# Mutating a nanobody against a Variovorax finger-like domain protein

The nanobody covered a surface where a partly hydrophobic helical face met loops rich in polar side chains. This surface belonged to an MJ0042 family finger-like domain-containing protein from Variovorax, and the sequence used may be just one domain of it. All structures and changes in binding came from computation, not experiment.

Target sequence: MALEKMLEVLRERLDVEKARDSQKAVWQAFWNEAQKESGKPIPCPFCFVHTNQVNRIIPLPNEGKVARGRCEVCRNEYRWPDADA

Starting nanobody: EVQLVESGGGLVEAGGSLRLSCVASGLDFSRADMAWFRQVPGQEREFVSHIYYIANYTYYADSVKGRFTISRDNAKNAMYLQMNELKPDDTAVYYCAARETPVYGPPRPENYDFWGQGTQVTVSS

The predicted pose of the binder on its target:
């Protein structure tokens, strides 16, 4: 649930930044690989599109039922629902 | 024991081409990220290019983008750097580097576990 919402938000950010389909596919491969490990280092979509770097989003404390993360390089924040239903 | 052995360096005129090779042993090459760094005496090692094992995704320093091509051959445990349109500023010792654990972020020498001994590339005017 929370990971599905995170993926949706990050994929939308790829679209907002005008990622090509090939860039989306590569970004997705890094996302999928990250799900295999504890600590799940999540690739920043902004950095990926604009610098071709694979930079990590660092989790931040939630604000209520809103999860947050920030790229440790570009400092963009990403927000997604983290509510159990 | 992990070993990385570079070859293919030499003297070349500006505008020319060289192909560097790095042969690895003692690691699971198909699951390793590989990179090239270069160093001029008295300076820190400079990132040149990286190839992730994930998707074989390649990343280049701005100074070499469009001129250099990194590739890998997992069957031969080898990584390559095709260097075209060489400039005198490309003169350096080129090092092969490897890591077995994915590390995200800007490429930095401390993010790599294993290093070769280097191969000299000299570009003359």
């Amino acid at each position: 649930m929370a990971l599905e919402k995170m993926l949706e938000v990050l994929r939308e950010r790829l679209d907002v930044e005008k990622a090509r389909d090939s860039q989306k596919a590569v970004w997705q491969a890094f996302w999928n690989e990250a799900q295999k490990e504890s600590g799940k280092p999540i690739p920043c979509p902004f950095c990926f599109v604009h610098t071709n770097q694979v930079n990590r989003i660092i989790p931040l404390p939630n604000e209520g039922k809103v999860a947050r993360g920030r790229c440790e390089v570009c400092r963009n924040e990403y927000r997604w629902p983290d509510a159990d239903a | 024991e992990v070993q990385l052995v570079e070859s293919g360096g030499g003297l070349v005129e500006a505008g020319g081409s060289l192909r560097l090779s790095c042969v690895a042993s003692g690691l699971d090459f198909s699951r390793a990220d590989m990179a090239w760094f270069r160093q001029v005496p008295g300076q820190e090692r400079e990132f040149v290019s990286h190839i992730y094992y994930i998707a074989n995704y390649t990343y280049y320093a701005d100074s070499v983008k469009g001129r250099f091509t990194i590739s890998r051959d997992n069957a031969k445990n080898a990584m390559y750097l095709q260097m075209n349109e060489l400039k005198p500023d490309d003169t350096a010792v080129y090092y092969c580097a490897a890591r077995e654990t994915p590390v995200y972020g800007p490429p930095r020498p401390e993010n790599y576990d294993f290093w070769g001994q280097g191969t000299q590339v000299t570009v003359s005017s």

Residues were numbered sequentially along each chain, without an antibody numbering scheme. At the start, the binder's CDR2 lay against target Val26, Ala29, Phe30 and Glu33 and reached the loop at Asn52 to Val54. CDR3 met target residues including Pro41, Pro43, Val54 and Val73, while Arg31 in CDR1 formed a salt bridge with target Glu33. Each variant was built on the running best and compared with it.

## Methionine in place of Tyr104

With methionine in place of Tyr104 in CDR3, the modelled interaction got stronger. The tyrosine had packed against target Phe30, Pro41, Pro43 and Val54 to Arg56. Methionine gave up Phe30, kept the rest and added Ile42, perhaps because its flexible, nonpolar chain settled more easily beside the prolines. This variant became the running best.

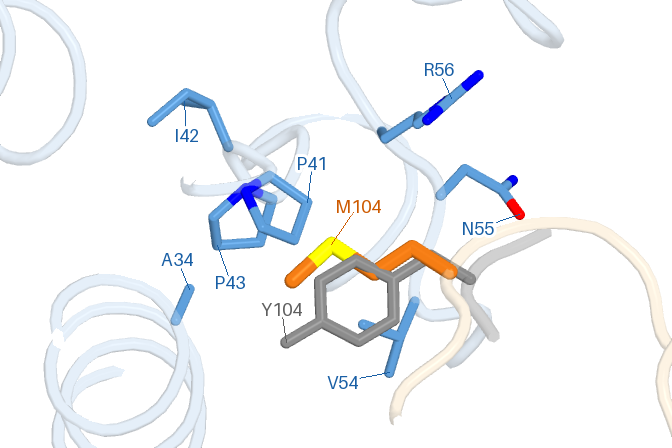
Methionine (orange) in place of Tyr104 (gray), with target residues in blue, including Pro41, Ile42, Pro43 and Val54. In every panel, a dashed line is a polar contact in that particular model; some don't hold up in repeat predictions, and the text doesn't count them.

## Arginine in place of Tyr59

Arginine in place of Tyr59 in CDR2 was predicted to weaken binding sharply. Tyrosine had rested on target Asn52 and Gln53 and hydrogen-bonded to the latter, whereas arginine only packed on Gln53. Binder Arg31 also ended up near the like-charged target Lys36. In this setting, arginine apparently offered nothing to replace the lost bond.

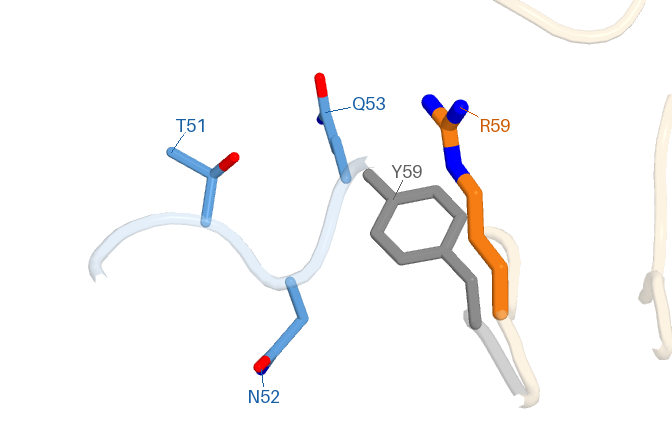
Arginine in place of Tyr59, beside target Thr51, Asn52 and Gln53.

## Histidine in place of Arg31, serine in place of Tyr57

The modelled interface deteriorated badly with histidine in place of Arg31 and serine in place of Tyr57, and the binder could not be placed reliably. Arg31 had supplied the salt bridge to target Glu33. Tyr57, in CDR2, had covered target Val26, Phe30, Phe48, Asn52 and Val54 and hydrogen-bonded to Asn52. Losing either the charge or the large ring could have been responsible.

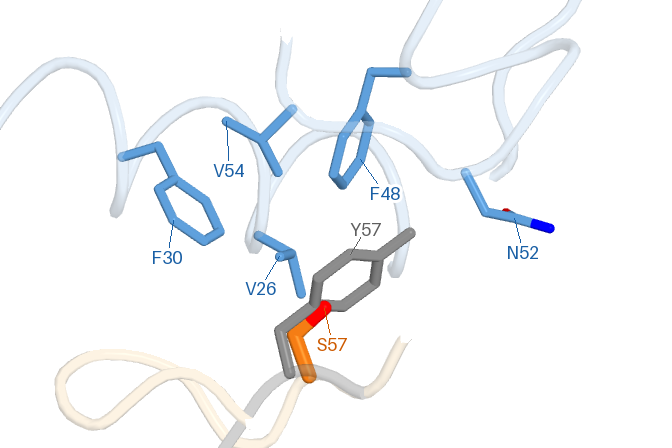
Serine in place of Tyr57, overlaid on the earlier pose near target Val26, Phe30, Phe48 and Asn52.

## Glutamine in place of Pro106

Glutamine in place of Pro106 in CDR3 was far inferior by the score. It touched target Val73 as proline had and added a hydrogen bond to Gln53, while binder Met104 reached Phe30. However, binder Ala55 lost its contact with target Val26, and binder Pro102 parted from Glu37. Proline's rigidity may have mattered more than an extra bond.

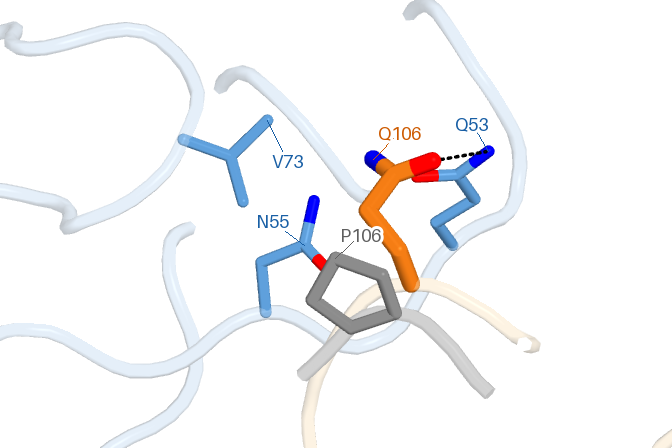
Glutamine in place of Pro106, with target Gln53, Asn55 and Val73.

## Glutamate in place of Arg31, serine in place of Ala55

Combining glutamate in place of Arg31 with serine in place of Ala55 made the modelled interaction much weaker. The salt bridge to target Glu33 disappeared, and glutamate, which would tend to repel that residue, found no lasting partner. Alanine had packed on target Val26, but the more polar serine only grazed Val26 and Ala29. The two effects could not be separated.

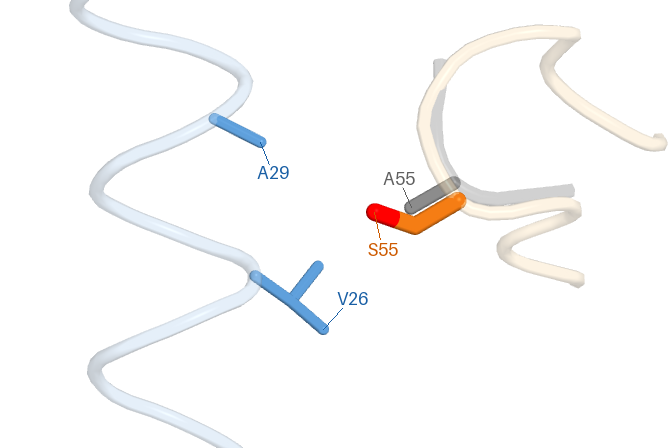
Serine in place of Ala55, next to target Val26 and Ala29.

## Valine in place of Tyr57, histidine in place of Pro106

A large loss of predicted binding followed valine in place of Tyr57 and histidine in place of Pro106. No dependable pose emerged. Valine was probably too short to span target Val26, Phe30 and Phe48, and its side chain could not bond to Asn52. Removing the proline beside target Val73 may have added to the damage.

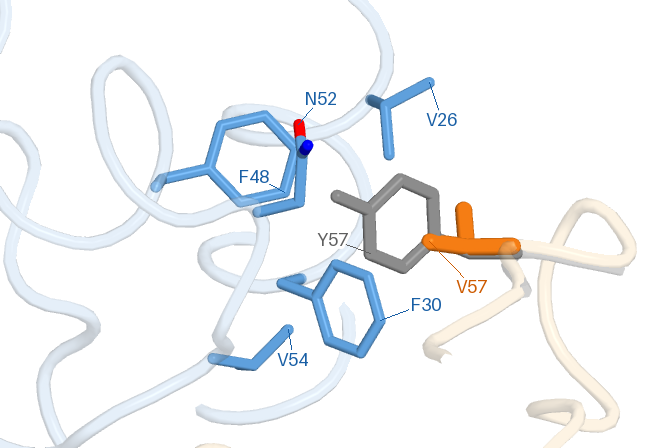
Valine in place of Tyr57, superimposed on the earlier pose with target Val26, Phe30, Phe48 and Asn52.

## Asparagine in place of Ile54, aspartate in place of Gly105

Asparagine in place of Ile54, together with aspartate in place of Gly105, was far inferior by the score and left the binder's position uncertain. Ile54 had packed on target Ala29, Phe30 and Glu33, and Gly105 had made a backbone-to-backbone hydrogen bond with target Val54. A polar amide on the helix or a charged group crowding that bond could each have been disruptive.

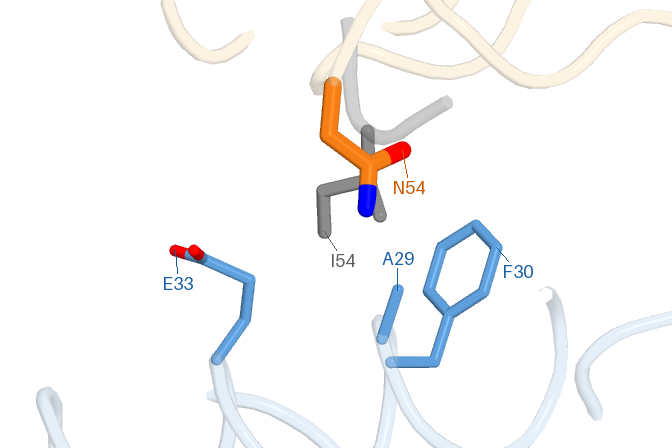
Asparagine in place of Ile54, with target Ala29, Phe30 and Glu33.

## Tyrosine in place of Gly105

Tyrosine in place of Gly105 caused the modelled interface to deteriorate markedly. The new residue packed against target Arg56 and hydrogen-bonded to it, but the backbone bond to target Val54 was gone, as was binder Ala55's contact with Val26. Having no side chain had probably let glycine bring the two backbones together.

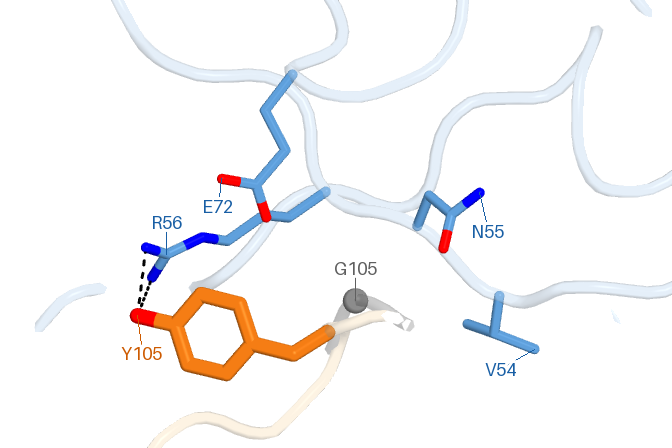
Tyrosine in place of Gly105, near target Val54, Asn55, Arg56 and Glu72.

## Histidine in place of Tyr57

Histidine in place of Tyr57 was predicted to strengthen binding. The smaller ring still packed on target Val26, Phe30, Phe48 and Asn52 and kept the hydrogen bond to the Asn52 backbone. It lost the Val54 contact and the bond to the Asn52 side chain, so the contacts alone did not explain the gain. His57 joined Met104 in the running best.

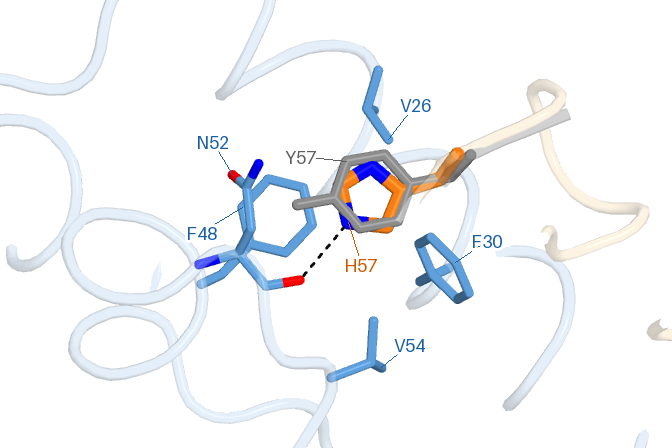
Histidine in place of Tyr57, among target Val26, Phe30, Phe48, Asn52 and Val54.

## Leucine in place of Arg31

The modelled interaction became far weaker with leucine in place of Arg31. By this stage the arginine only brushed target Glu33. Leucine made no persistent contact, and binder Met104 lost touch with target Asn55. These changes seemed small for such a drop, although arginine's charge may have helped near Glu33 even without a salt bridge.

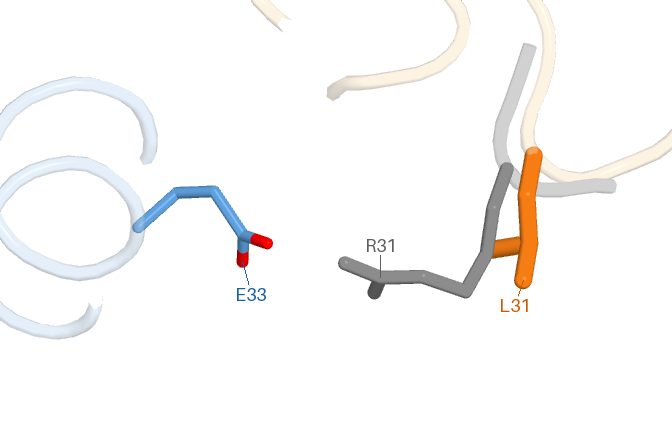
Leucine in place of Arg31, with target Glu33.

## Arginine in place of Tyr59, tyrosine in place of Met104

The modelled interface improved with arginine in place of Tyr59 and tyrosine in place of Met104. Tyr59 had hydrogen-bonded only to target Gln53, whereas Arg59 bonded to Gln53, Asn55 and the Val54 backbone, as suits a side chain rich in donors.

Tyr104 gave up methionine's contacts with target Ile42, Asn55 and Arg56 but kept Pro41, Pro43 and Val54. It also packed on Phe30 and Ala34 and hydrogen-bonded to their backbones. Binder Pro102 shifted from target Glu37 to Phe30 and Glu33, and His57 left Val26.

Both residues had fared worse in earlier settings that contained Tyr57, which suggested that their value depended on their neighbours. Both mutations were carried forward alongside His57.

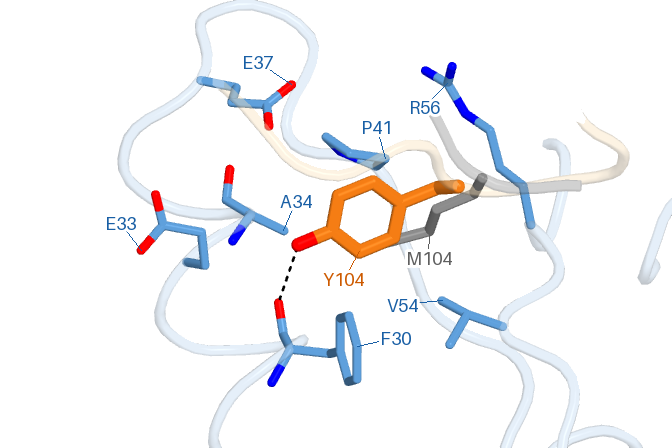
Tyrosine in place of Met104, with target residues including Phe30, Ala34, Pro41 and Val54.

## Phenylalanine in place of Tyr52 and of His57

Phenylalanine in place of both Tyr52 and His57 was predicted to weaken binding greatly. Phe52 packed on target Phe30 and Val54 just as tyrosine had. Phe57 added contacts with target Val26 and Val54, and the backbone of binder Thr58 bonded to Asn52. Yet histidine's bond to the Asn52 backbone vanished, along with Arg59's hydrogen bonds to the target. The extra packing apparently could not make up for them, though neither mutation was tested alone.

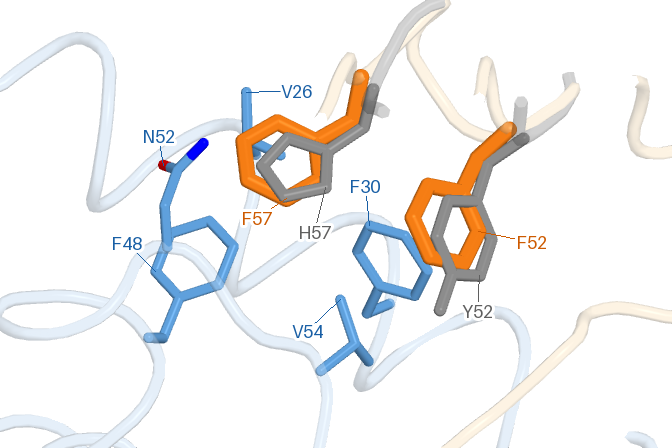
Phenylalanine in place of Tyr52 and His57, against target Val26, Phe30, Phe48, Asn52 and Val54.

## Arginine in place of Tyr53

With arginine in place of Tyr53 in CDR2, the modelled interface deteriorated severely and no trustworthy pose was found. Tyrosine had both packed on target Glu33 and hydrogen-bonded to it. Arginine's charge was complementary, but its flexible chain may have been a poor substitute for the ring.

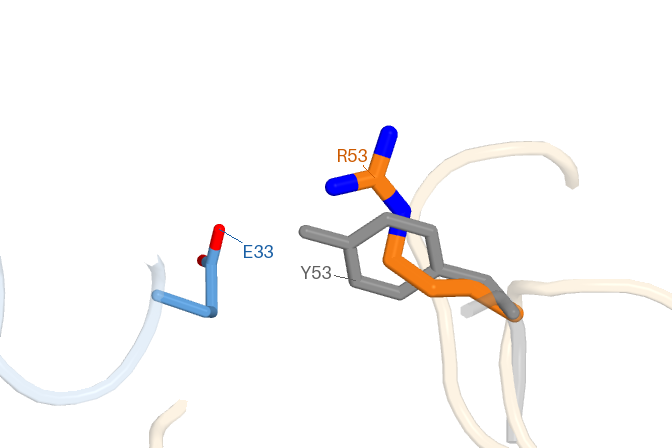
Arginine in place of Tyr53, laid over the earlier pose beside target Glu33.

## Tyrosine in place of His57

Restoring tyrosine in place of His57 made the modelled interaction much weaker. The larger ring regained target Val26, Val54 and the bond to the Asn52 side chain, but binder Arg59 lost its hydrogen bonds to Gln53, Val54 and Asn55. Those bonds had also been missing in the other variants pairing Arg59 with tyrosine or phenylalanine here. Histidine's compact ring therefore seemed to let the arginine engage the loop.

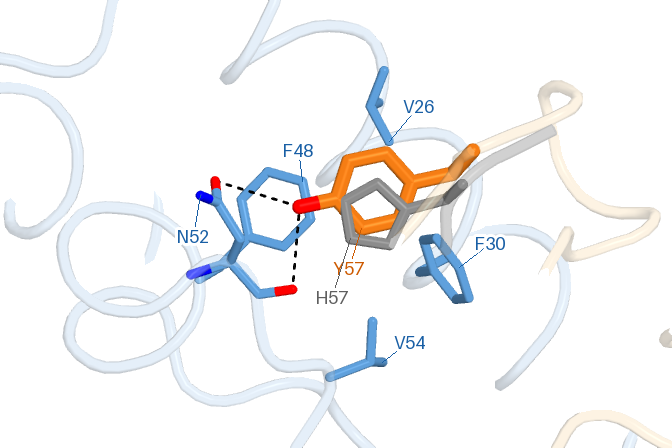
Tyrosine in place of His57, with target Val26, Phe30, Phe48, Asn52 and Val54.

## Proline in place of Tyr52

Proline in place of Tyr52 was far inferior by the score, and the complex could not be modelled with confidence. The mutation removed a ring that had bridged target Phe30 and Val54. Proline also lacks a backbone hydrogen-bond donor and may have distorted CDR2.

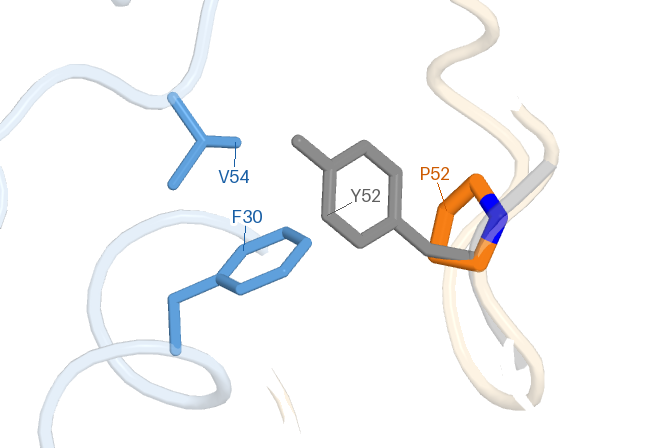
Proline in place of Tyr52, overlaid on the earlier pose at target Phe30 and Val54.

## Tyrosine in place of Arg59, glycine in place of Val103

Predicted binding weakened steeply with tyrosine in place of Arg59 and glycine in place of Val103. Tyr59 packed on target Asn52 and Gln53 but made none of arginine's hydrogen bonds. Val103 had only skimmed target Val54, and glycine had no stable contact.

Binder Tyr52 gained a bond to the target Val54 backbone and His57 regained Val26, but Ala55 and Pro102 lost their packing on the helix. The missing arginine bonds, a looser CDR3, or both could have caused the drop.

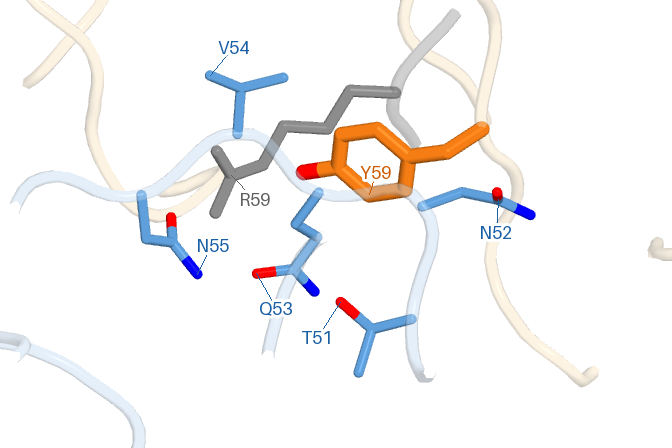
Tyrosine in place of Arg59, along the target loop from Thr51 to Asn55.

## The resulting design

The overall best was the variant that introduced Arg59 and restored Tyr104. It differed from the start only by histidine in place of Tyr57 and arginine in place of Tyr59. It was far superior to the start by the score, and its interface was modelled with confidence.

Final nanobody: EVQLVESGGGLVEAGGSLRLSCVASGLDFSRADMAWFRQVPGQEREFVSHIYYIANHTRYADSVKGRFTISRDNAKNAMYLQMNELKPDDTAVYYCAARETPVYGPPRPENYDFWGQGTQVTVSS

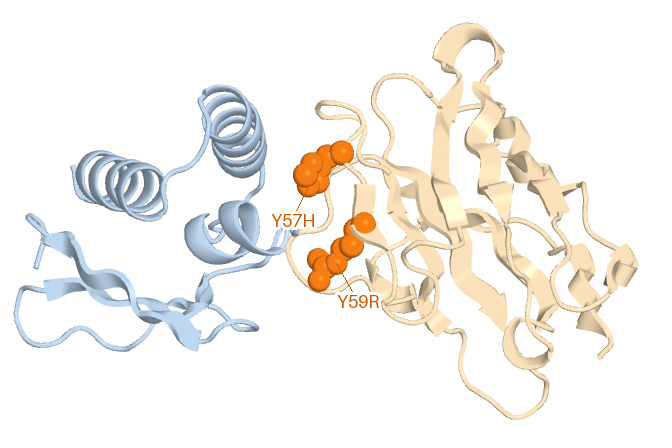
The final complex, with the target in pale blue, the binder in pale orange, and His57 and Arg59 as orange spheres.

## What the target wanted from a binder

Against the target helix from Val26 to Glu33, the predictions favored nonpolar and aromatic packing from binder Tyr52, Ile54, Ala55 and Pro102, with Tyr53 bonding to Glu33. Along the target loop from Asn52 to Asn55, they favored hydrogen-bond donors, with a compact histidine at binder position 57 paired with arginine at 59.

In CDR3, they favored glycine at 105 for the backbone bond and proline at 106 against target Val73. Position 104 suited a large hydrophobic side chain near target Pro41 and Pro43: methionine in the starting context, and tyrosine alongside His57 and Arg59.

The predictions argued against replacing binder Arg31, Tyr53, Gly105 or Pro106, putting proline at 52, or using a larger ring at 57 alongside Arg59. Small non-aromatic residues at 57 and polar ones at 54 or 55 also looked unfavorable, though they were only tried with other mutations. New contacts were repeatedly a poor trade when they cost hydrogen bonds to the target loop.